Side-chain replacements in a nanobody against quinol monooxygenase YgiN

The surface covered by the starting nanobody on its target, the quinol monooxygenase YgiN from Rhizorhabdus, centred on a helical stretch where leucine and alanine side chains lay among arginines. It extended to a valine in the adjoining loop and an isoleucine on a strand.

Target sequence: MMGVIARVRIHRDRQADWERIFAERRERVLATEKGTLAYDLLRSQDDPLVYMAVERFTDRDAYLAHRAGSVGHEEMLSCIDGDPDITYLDPVPNCW

Starting nanobody: EVQLQESGGGLVQAGGSLRLSCAASGSISNILMMGWYRQAPGKQREVVAVIAGDSSIYYVDSVKGRFTISRDNAKNTVYLQMNSLKPEDTAVYYCNVEKRSRLGKKEWGKGTLVTVSS

Folding the sequences together gives this model.
């Protein structure tokens, strides 16, 4: 199992677009990527323009497949202000 | 900016082989992955094979066992050996790179046409 947390900031007035695009992507990802166990979007309580995507994959190969399948996402990227902050995570034994 | 130069496409009979090459130049530090995508007429571009910086490899199921991706790090070149070609492999094949500092932003070559006749 492999985890990823992606912290993104969204341009002002683009939150609705971002949330819709992520929801559409989440539906497709969970329907088609057998190795993607969780693909969730959460909004910061402290800053409404900050979101965290919380993702879990069966293994590194599943993550690589997910990244490789990220094609045609220009509209999604247009919502993001700056570069995402990506944290890669290993499982702690007996805690997942 | 990364510049990608593809070669090796062409016409081949079913069951045949082709080898594609893609040389990367320009701002090539911090590459997360390089690989090959393809787009058949009327279809969305899809992944074929990618190789990550740690040499982890992914293939789409339809090409496993038939295609082999490899990389020459000294030349920043990736190769796609395509064996046992089928008519459904007919597509424009695009080289792609994604850098670690620009997650989600993929840079593309111009593409090379592969035609597999029945």
């Amino acid at each position: 199992m492999m985890g990823v947390i992606a912290r993104v900031r969204i341009h002002r007035d683009r939150q609705a677009d971002w949330e819709r695009i992520f929801a559409e992507r989440r539906e497709r990802v969970l329907a088609t990527e057998k190795g993607t166990l969780a693909y969730d979007l959460l909004r910061s309580q402290d800053d409404p323009l900050v979101y965290m995507a919380v993702e879990r994959f069966t293994d590194r190969d599943a993550y690589l497949a997910h990244r490789a399948g990220s094609v045609g996402h220009e509209e999604m990227l247009s919502c993001i202000d700056g570069d995402p902050d990506i944290t890669y995570l290993d499982p702690v034994p007996n805690c997942w | 900016e990364v510049q990608l130069q593809e070669s090796g496409g062409g016409l081949v009979q079913a069951g045949g082989s082709l080898r594609l090459s893609c040389a990367a130049s320009g701002s090539i530090s911090n590459i997360l992955m390089m690989g090959w995508y393809r787009q058949a007429p009327g279809k969305q571009r899809e992944v074929v094979a990618v190789i990550a910086g740690d040499s982890s490899i992914y293939y789409v199921d339809s090409v496993k066992g038939r295609f082999t991706i490899s990389r020459d790090n000294a030349k920043n070149t990736v190769y796609l050996q395509m064996n046992s070609l089928k008519p459904e492999d007919t597509a424009v094949y695009y080289c792609n790179v994604e850098k670690r500092s620009r997650l989600g932003k993929k840079e593309w070559g111009k593409g090379t046409l592969v035609t597999v006749s029945s």

All structures were modelled, and every effect on binding was judged by computation from the predicted interface, not measured. Residues were numbered sequentially along each chain, without an antibody numbering scheme. Each variant was made from the current lead, the best design up to that point.

Variant 1. Aspartate in place of Leu32 in CDR1, with tyrosine in place of Lys105 in CDR3, was expected to give a stronger binder. Neither original residue had a steady contact. Asp32 formed a salt bridge with target Arg67, while Tyr105 lay against target Leu77 and hydrogen-bonded to its backbone. Either the charge pairing or the ring on a nonpolar surface could have supplied the gain, and both replacements entered the current lead.

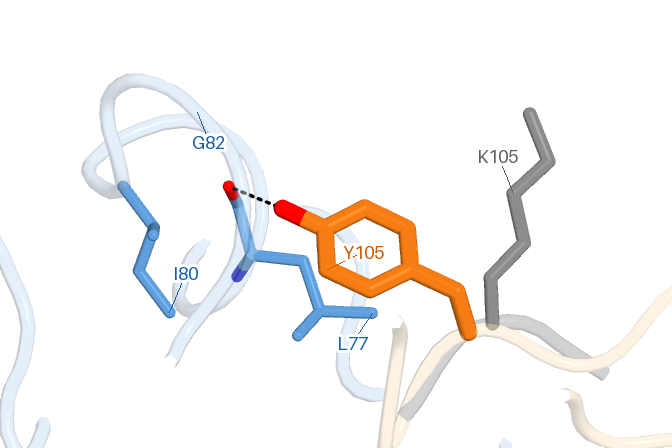
Tyrosine in place of Lys105 near target Leu77, Ile80 and Gly82, with the old side chain gray, the new one orange and target residues blue. The close-ups each come from a single predicted structure, whose polar contacts are dashed; the description keeps to bonds found in a majority of the models.

Variant 2. With isoleucine in place of Gly104 and tyrosine in place of Lys106, both in CDR3, predicted binding was about the same. Ile104 only grazed the target. Tyr106 kept the contact with target Val71 and added Leu77, but lacked the lysine's hydrogen bonds to the backbone of target Arg67 and Ser70. The pose shifted, gains and losses apparently cancelled, and neither replacement was kept.

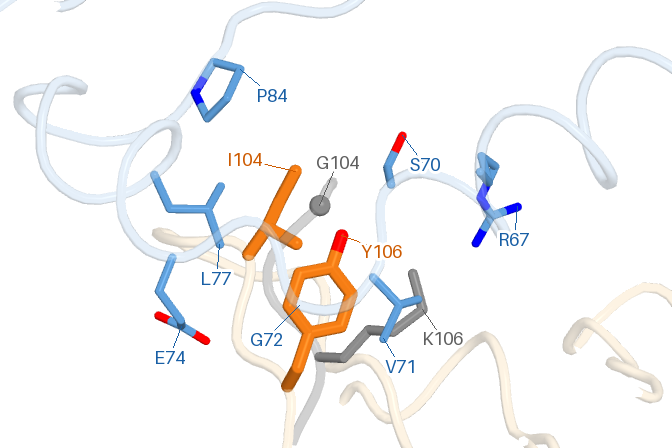
Tyrosine in place of Lys106 and isoleucine in place of Gly104, with target Arg67, Ser70, Val71 and Leu77.

Variant 3. Phenylalanine in place of Tyr58 in CDR2 and aspartate in place of Glu98 in CDR3 produced what was expected to be a weaker binder. Tyr58 had covered target Leu64, Ala65 and Ala68, whereas phenylalanine held only Ala65. The shorter Asp98 still paired with target Arg67, but binder Tyr105 lost its packing against target Leu77. The cost could not be assigned to either replacement, and the current lead stood.

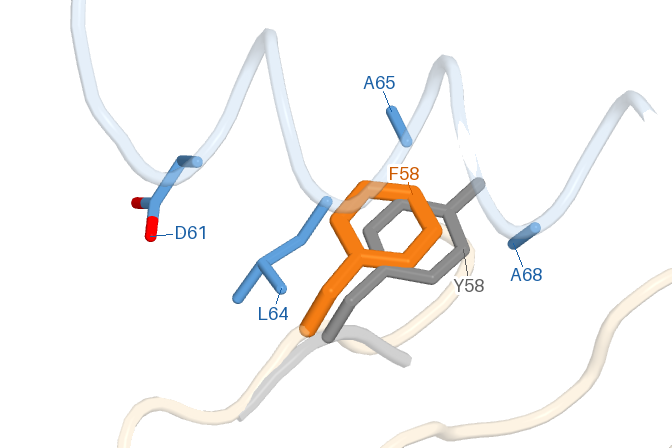
Phenylalanine in place of Tyr58, with target Leu64, Ala65 and Ala68.

Variant 4. The design with proline in place of Ala52 in CDR2 and phenylalanine in place of Leu103 in CDR3 was expected to bind more weakly. Both positions had only brushed the surface; now Pro52 met target Leu64, and Phe103 met target Pro84 and Ile86. However, binder Val50 and Tyr58 lost contact with target Leu64 and Ala68, respectively. The new packing may have come at the expense of the existing fit, and the pair was dropped.

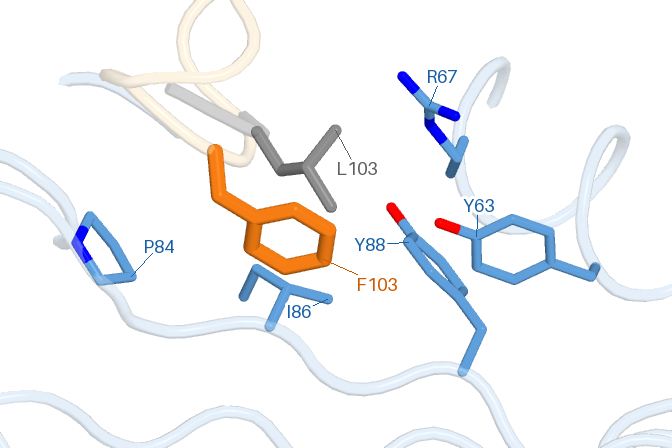
Phenylalanine in place of Leu103, with target Arg67, Pro84, Ile86 and Tyr88.

Variant 5. Proline in place of Leu103, made alone, was expected to yield a far stronger binder. Where leucine had made glancing contact, proline rested on target Arg67 and Ile86, and its backbone hydrogen-bonded to that arginine. Binder Met33 gained contact with target Tyr63 and Leu64, and binder Asp32 switched its salt bridge from target Arg67 to Arg60. Proline restricts the backbone and may have held CDR3 in a shape that fitted between helix and strand. This variant became the current lead.

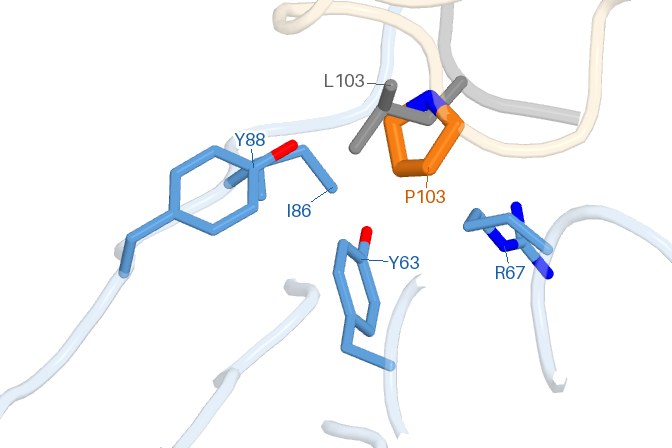
Proline in place of Leu103, with target Tyr63, Arg67, Ile86 and Tyr88.

Variant 6. Tyrosine in place of Ser56 in CDR2 and phenylalanine in place of Ser101 in CDR3 left expected binding essentially unchanged. The serines had scarcely reached the surface, whereas Tyr56 lay on target Asp61 and Leu64, and Phe101 on target Ile86 and Tyr88. Losses elsewhere, including the contact of binder Met33 with target Tyr63, may have offset the added packing. The current lead was retained.

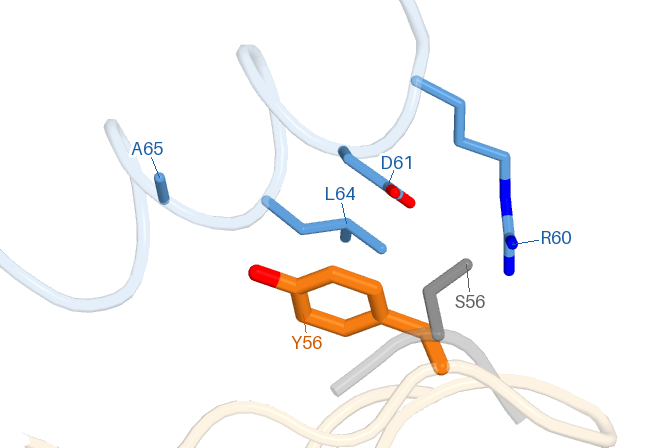
Tyrosine in place of Ser56, with target Arg60, Asp61 and Leu64.

Variant 7. From leucine in place of Met33 in CDR1 and tyrosine in place of Ser101, a stronger binder was expected. Leu33 kept target Leu64 and Arg67 but gave up Tyr63, and Tyr101 covered target Ile86 and Tyr88. Binder Pro103 lost its backbone hydrogen bond. Aromatic packing on the strand was a plausible benefit, although phenylalanine had made the same contacts in variant 6 without a net gain, so Leu33 or the tyrosine hydroxyl may have mattered. Both replacements were carried forward.

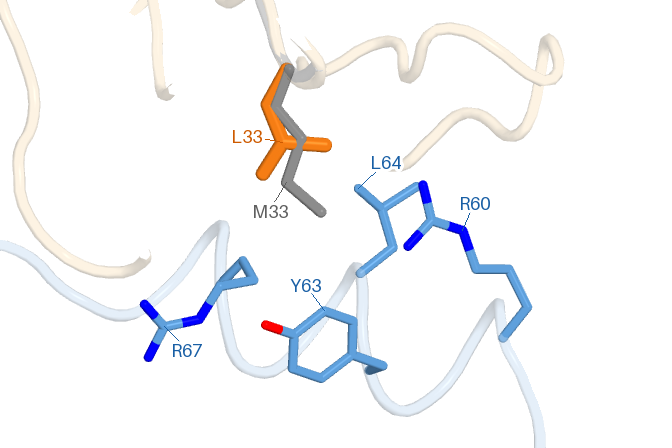
Leucine in place of Met33, with target Tyr63, Leu64 and Arg67.

Variant 8. Leucine in place of both Asp54 and Tyr58 in CDR2 gave a binder of similar predicted strength. Position 54 lost its salt bridge with target Arg60, and Leu58 held target Leu64 and Ala65 but not Ala68. A new hydrogen bond from binder Ser56 to target Asp61 may have compensated, or the lost contacts may have been worth little. Neither replacement was adopted.

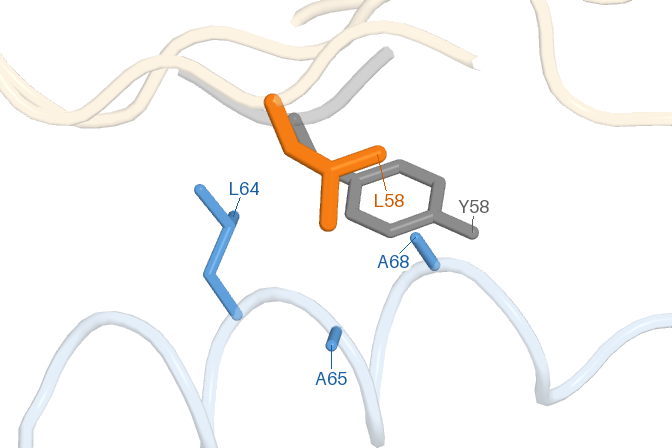
Leucine in place of Tyr58, with target Leu64, Ala65 and Ala68.

Variant 9. With threonine in place of Arg100 and tyrosine in place of Pro103, both in CDR3, the nanobody was expected to be a far weaker binder. Arg100, although near the like charge of target Arg60, had engaged target Tyr88 through packing and a backbone hydrogen bond. Thr100 made no steady contact, and Tyr103 traded the proline's seat on target Arg67 and Ile86 for faint contacts elsewhere. The pose shifted, suggesting that the loop had lost its anchorage, and the variant was discarded.

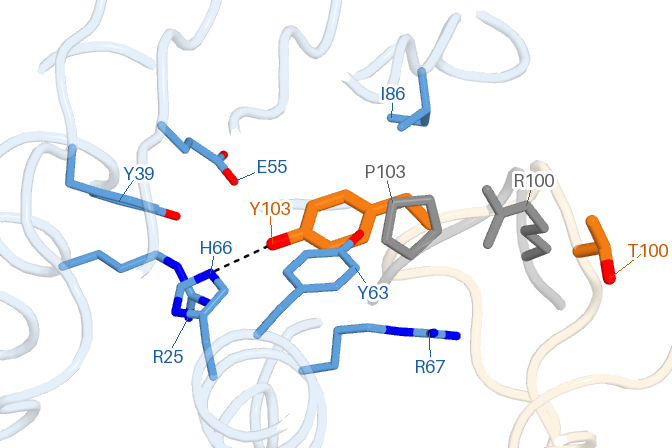
Tyrosine in place of Pro103 and threonine in place of Arg100, with target Tyr63, His66, Arg67 and Ile86.

Variant 10. Aspartate in place of Arg100 and glycine in place of Pro103 were expected to weaken binding greatly. Asp100 made a backbone hydrogen bond to target Arg67 but no longer held Tyr88, and Gly103 merely skimmed target Ser70. The pose moved, and binder Tyr101 and Tyr105 lost their packing on target Tyr88 and Leu77, respectively. Loss of the proline's constraint, of the arginine's contacts, or of both could have been responsible. The current lead stayed.

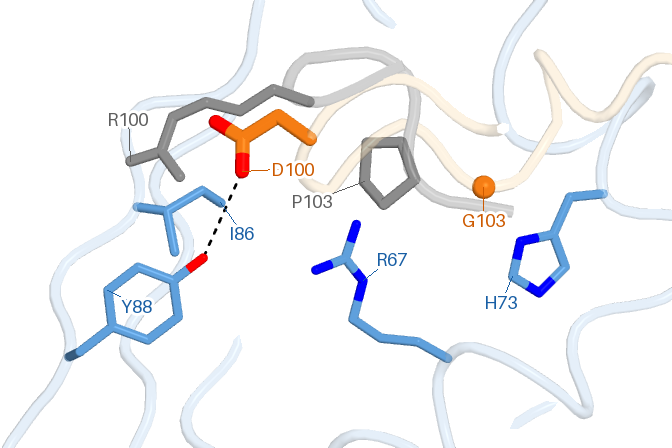
Glycine in place of Pro103 and aspartate in place of Arg100, with the old binder overlaid on the new pose near target Arg67, Ile86 and Tyr88.

Variant 11. Tryptophan in place of Tyr58 was expected to make a weaker binder and was not kept. The larger ring touched the same target residues, Leu64, Ala65 and Ala68, so the contacts did not explain the decline.

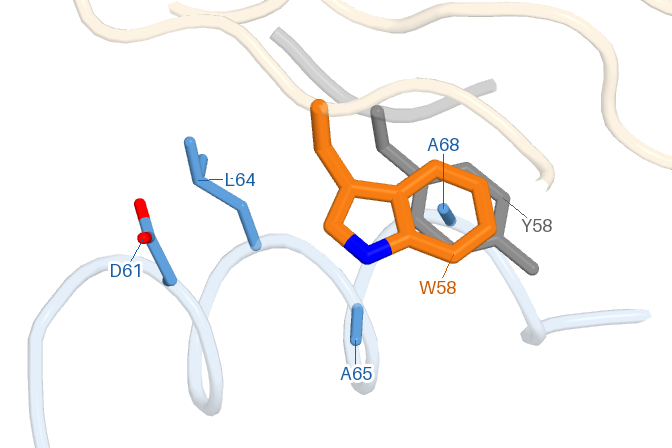
Tryptophan in place of Tyr58, with target Leu64, Ala65 and Ala68.

Variant 12. Leucine in place of Asp32 and lysine in place of Tyr105 restored the starting residues, and a weaker binder was expected. Leu32 lay against target Tyr63 and Arg67 but could not form the salt bridge with Arg60. Lys105 reached target Leu77 without the tyrosine's additional contact with Pro84. The pair from variant 1 thus still appeared useful and remained in the current lead.

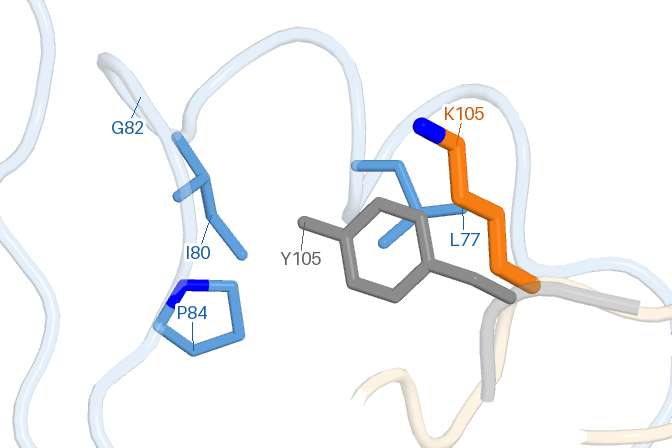
Lysine in place of Tyr105, with target Leu77, Ile80 and Pro84.

Variant 13. A nanobody with tyrosine in place of Ala52 was expected to be a weaker binder and was set aside. Alanine had hardly met target Arg60 and Leu64, while tyrosine packed against both, so the contacts alone gave no reason for the loss. Together with variant 4, the result suggested that alanine suited this position better than larger residues.

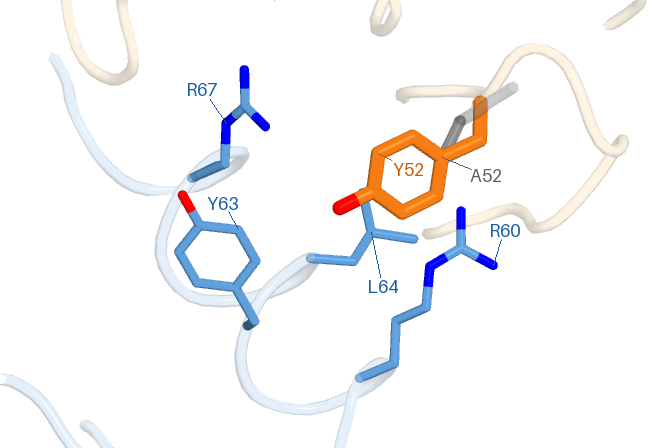
Tyrosine in place of Ala52, with target Arg60, Tyr63 and Leu64.

Variant 14. Histidine in place of Asp32 made no appreciable difference to expected binding, and the aspartate was retained. His32 had no steady contact, so the salt bridge with target Arg60 appeared dispensable. Its loss may have been balanced, because binder Arg100 no longer sat near that like charge and framework Trp108 gained contact with target Val71.

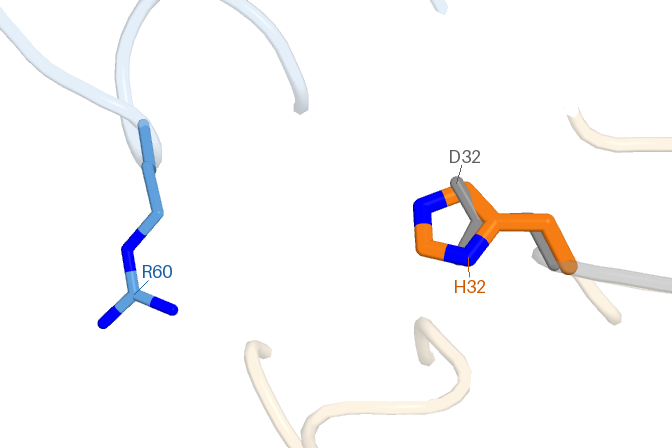
Histidine in place of Asp32, with target Arg60.

Variant 15. Leucine in place of Tyr101, combined with valine in place of Tyr105, lowered the predicted binding strength. Leu101 only brushed target Ile86 and Tyr88, which the ring had covered, and Val105 kept target Leu77 but lost Pro84. The smaller aliphatic side chains probably spanned these nonpolar patches less well, though their effects were not separated. Both tyrosines stayed.

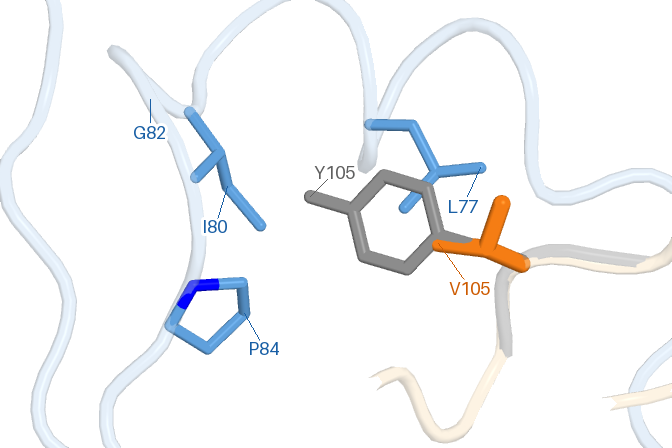
Valine in place of Tyr105, with target Leu77, Ile80 and Pro84.

Variant 16. With glutamate in place of Asp32 and arginine in place of Ser56, the design was expected to be a stronger binder. The longer acid paired with target Arg67 instead of Arg60. Arg56 reached a surface that serine had only grazed, forming a salt bridge with target Asp61 and lying along target Arg60 despite their like charges. Binder Arg100 was also no longer close to target Arg60. Better charge pairing overall was a likely explanation, and both replacements joined the current lead.

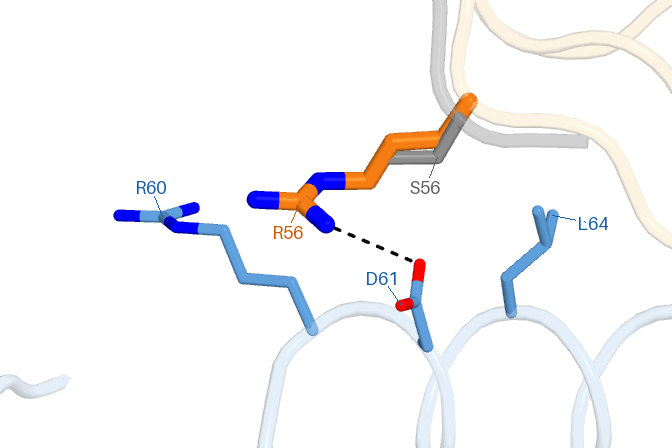
Arginine in place of Ser56, with target Arg60, Asp61 and Leu64.

Variant 17. Asparagine in place of both Pro103 and Tyr105 was expected to give a much weaker binder. Asn103 lost the packing on target Arg67 and Ile86, Asn105 held target Leu77 but not Pro84, and binder Tyr101 came away from target Tyr88. Small polar residues presumably supplied neither the loop constraint nor the nonpolar surface of the rings, and the variant was not pursued.

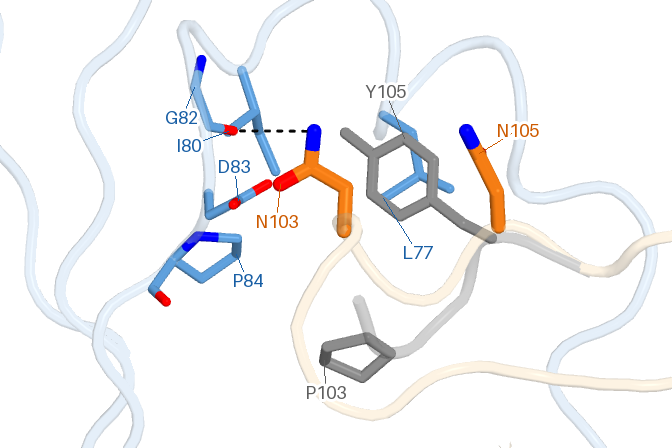
Asparagine in place of Pro103 and Tyr105, with the old binder overlaid on the new pose near target Leu77, Asp83 and Pro84.

Variant 18. For isoleucine in place of Tyr105, the expectation was a weaker binder. Ile105 touched target Leu77 but missed Pro84, and binder Glu32, Glu98 and Lys99 each lost an interaction with target Arg67. This isolated replacement suggested that nonpolar character was insufficient and that the tyrosine's shape mattered. The current lead was unchanged.

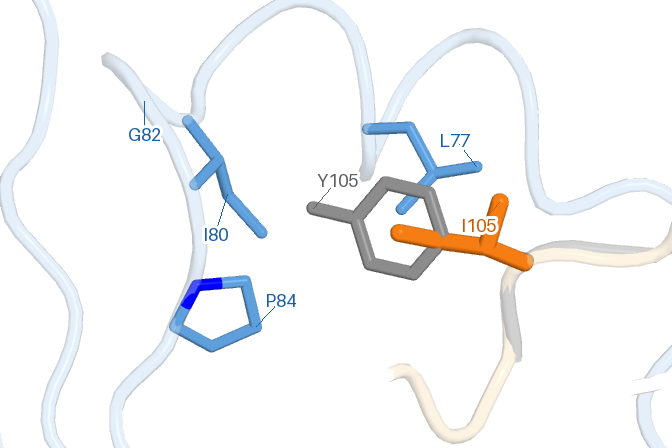
Isoleucine in place of Tyr105, with target Leu77, Ile80 and Pro84.

The best design overall was variant 16, which differed from the start by Glu32, Leu33, Arg56, Tyr101, Pro103 and Tyr105. It was expected to be a far stronger binder than the starting nanobody, and its interface was predicted with confidence.

Final sequence: EVQLQESGGGLVQAGGSLRLSCAASGSISNIELMGWYRQAPGKQREVVAVIAGDSRIYYVDSVKGRFTISRDNAKNTVYLQMNSLKPEDTAVYYCNVEKRYRPGYKEWGKGTLVTVSS

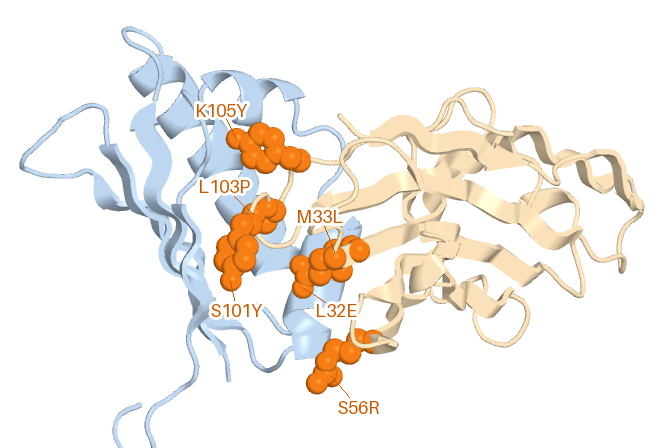
The final complex, with the target pale blue, the binder pale orange and side chains that differ from the start as orange spheres.

The predictions favored a CDR3 that joined the target's helix to the neighbouring strand and loop. Proline at binder position 103, on target Arg67 and Ile86, gave the only gain traced to a single replacement. Tyrosine was preferred at 105, where it spanned target Leu77 and Pro84. Binder Arg100 and Tyr101 held target Tyr88, although their support came only from paired replacements.

Along the helix, the favored design offered acids at 32 and 98 to target Arg67, arginine at 56 to target Asp61, and leucine at 33 and tyrosine at 58 to the nonpolar surface around target Leu64. Framework Tyr37, Val47 and Trp108 covered the patch formed by target Ala68 and Val71 but were never varied. The predictions disfavored bulk at 52, tryptophan at 58, the nonaromatic residues tried at 105 and, most strongly, every combination that removed Pro103.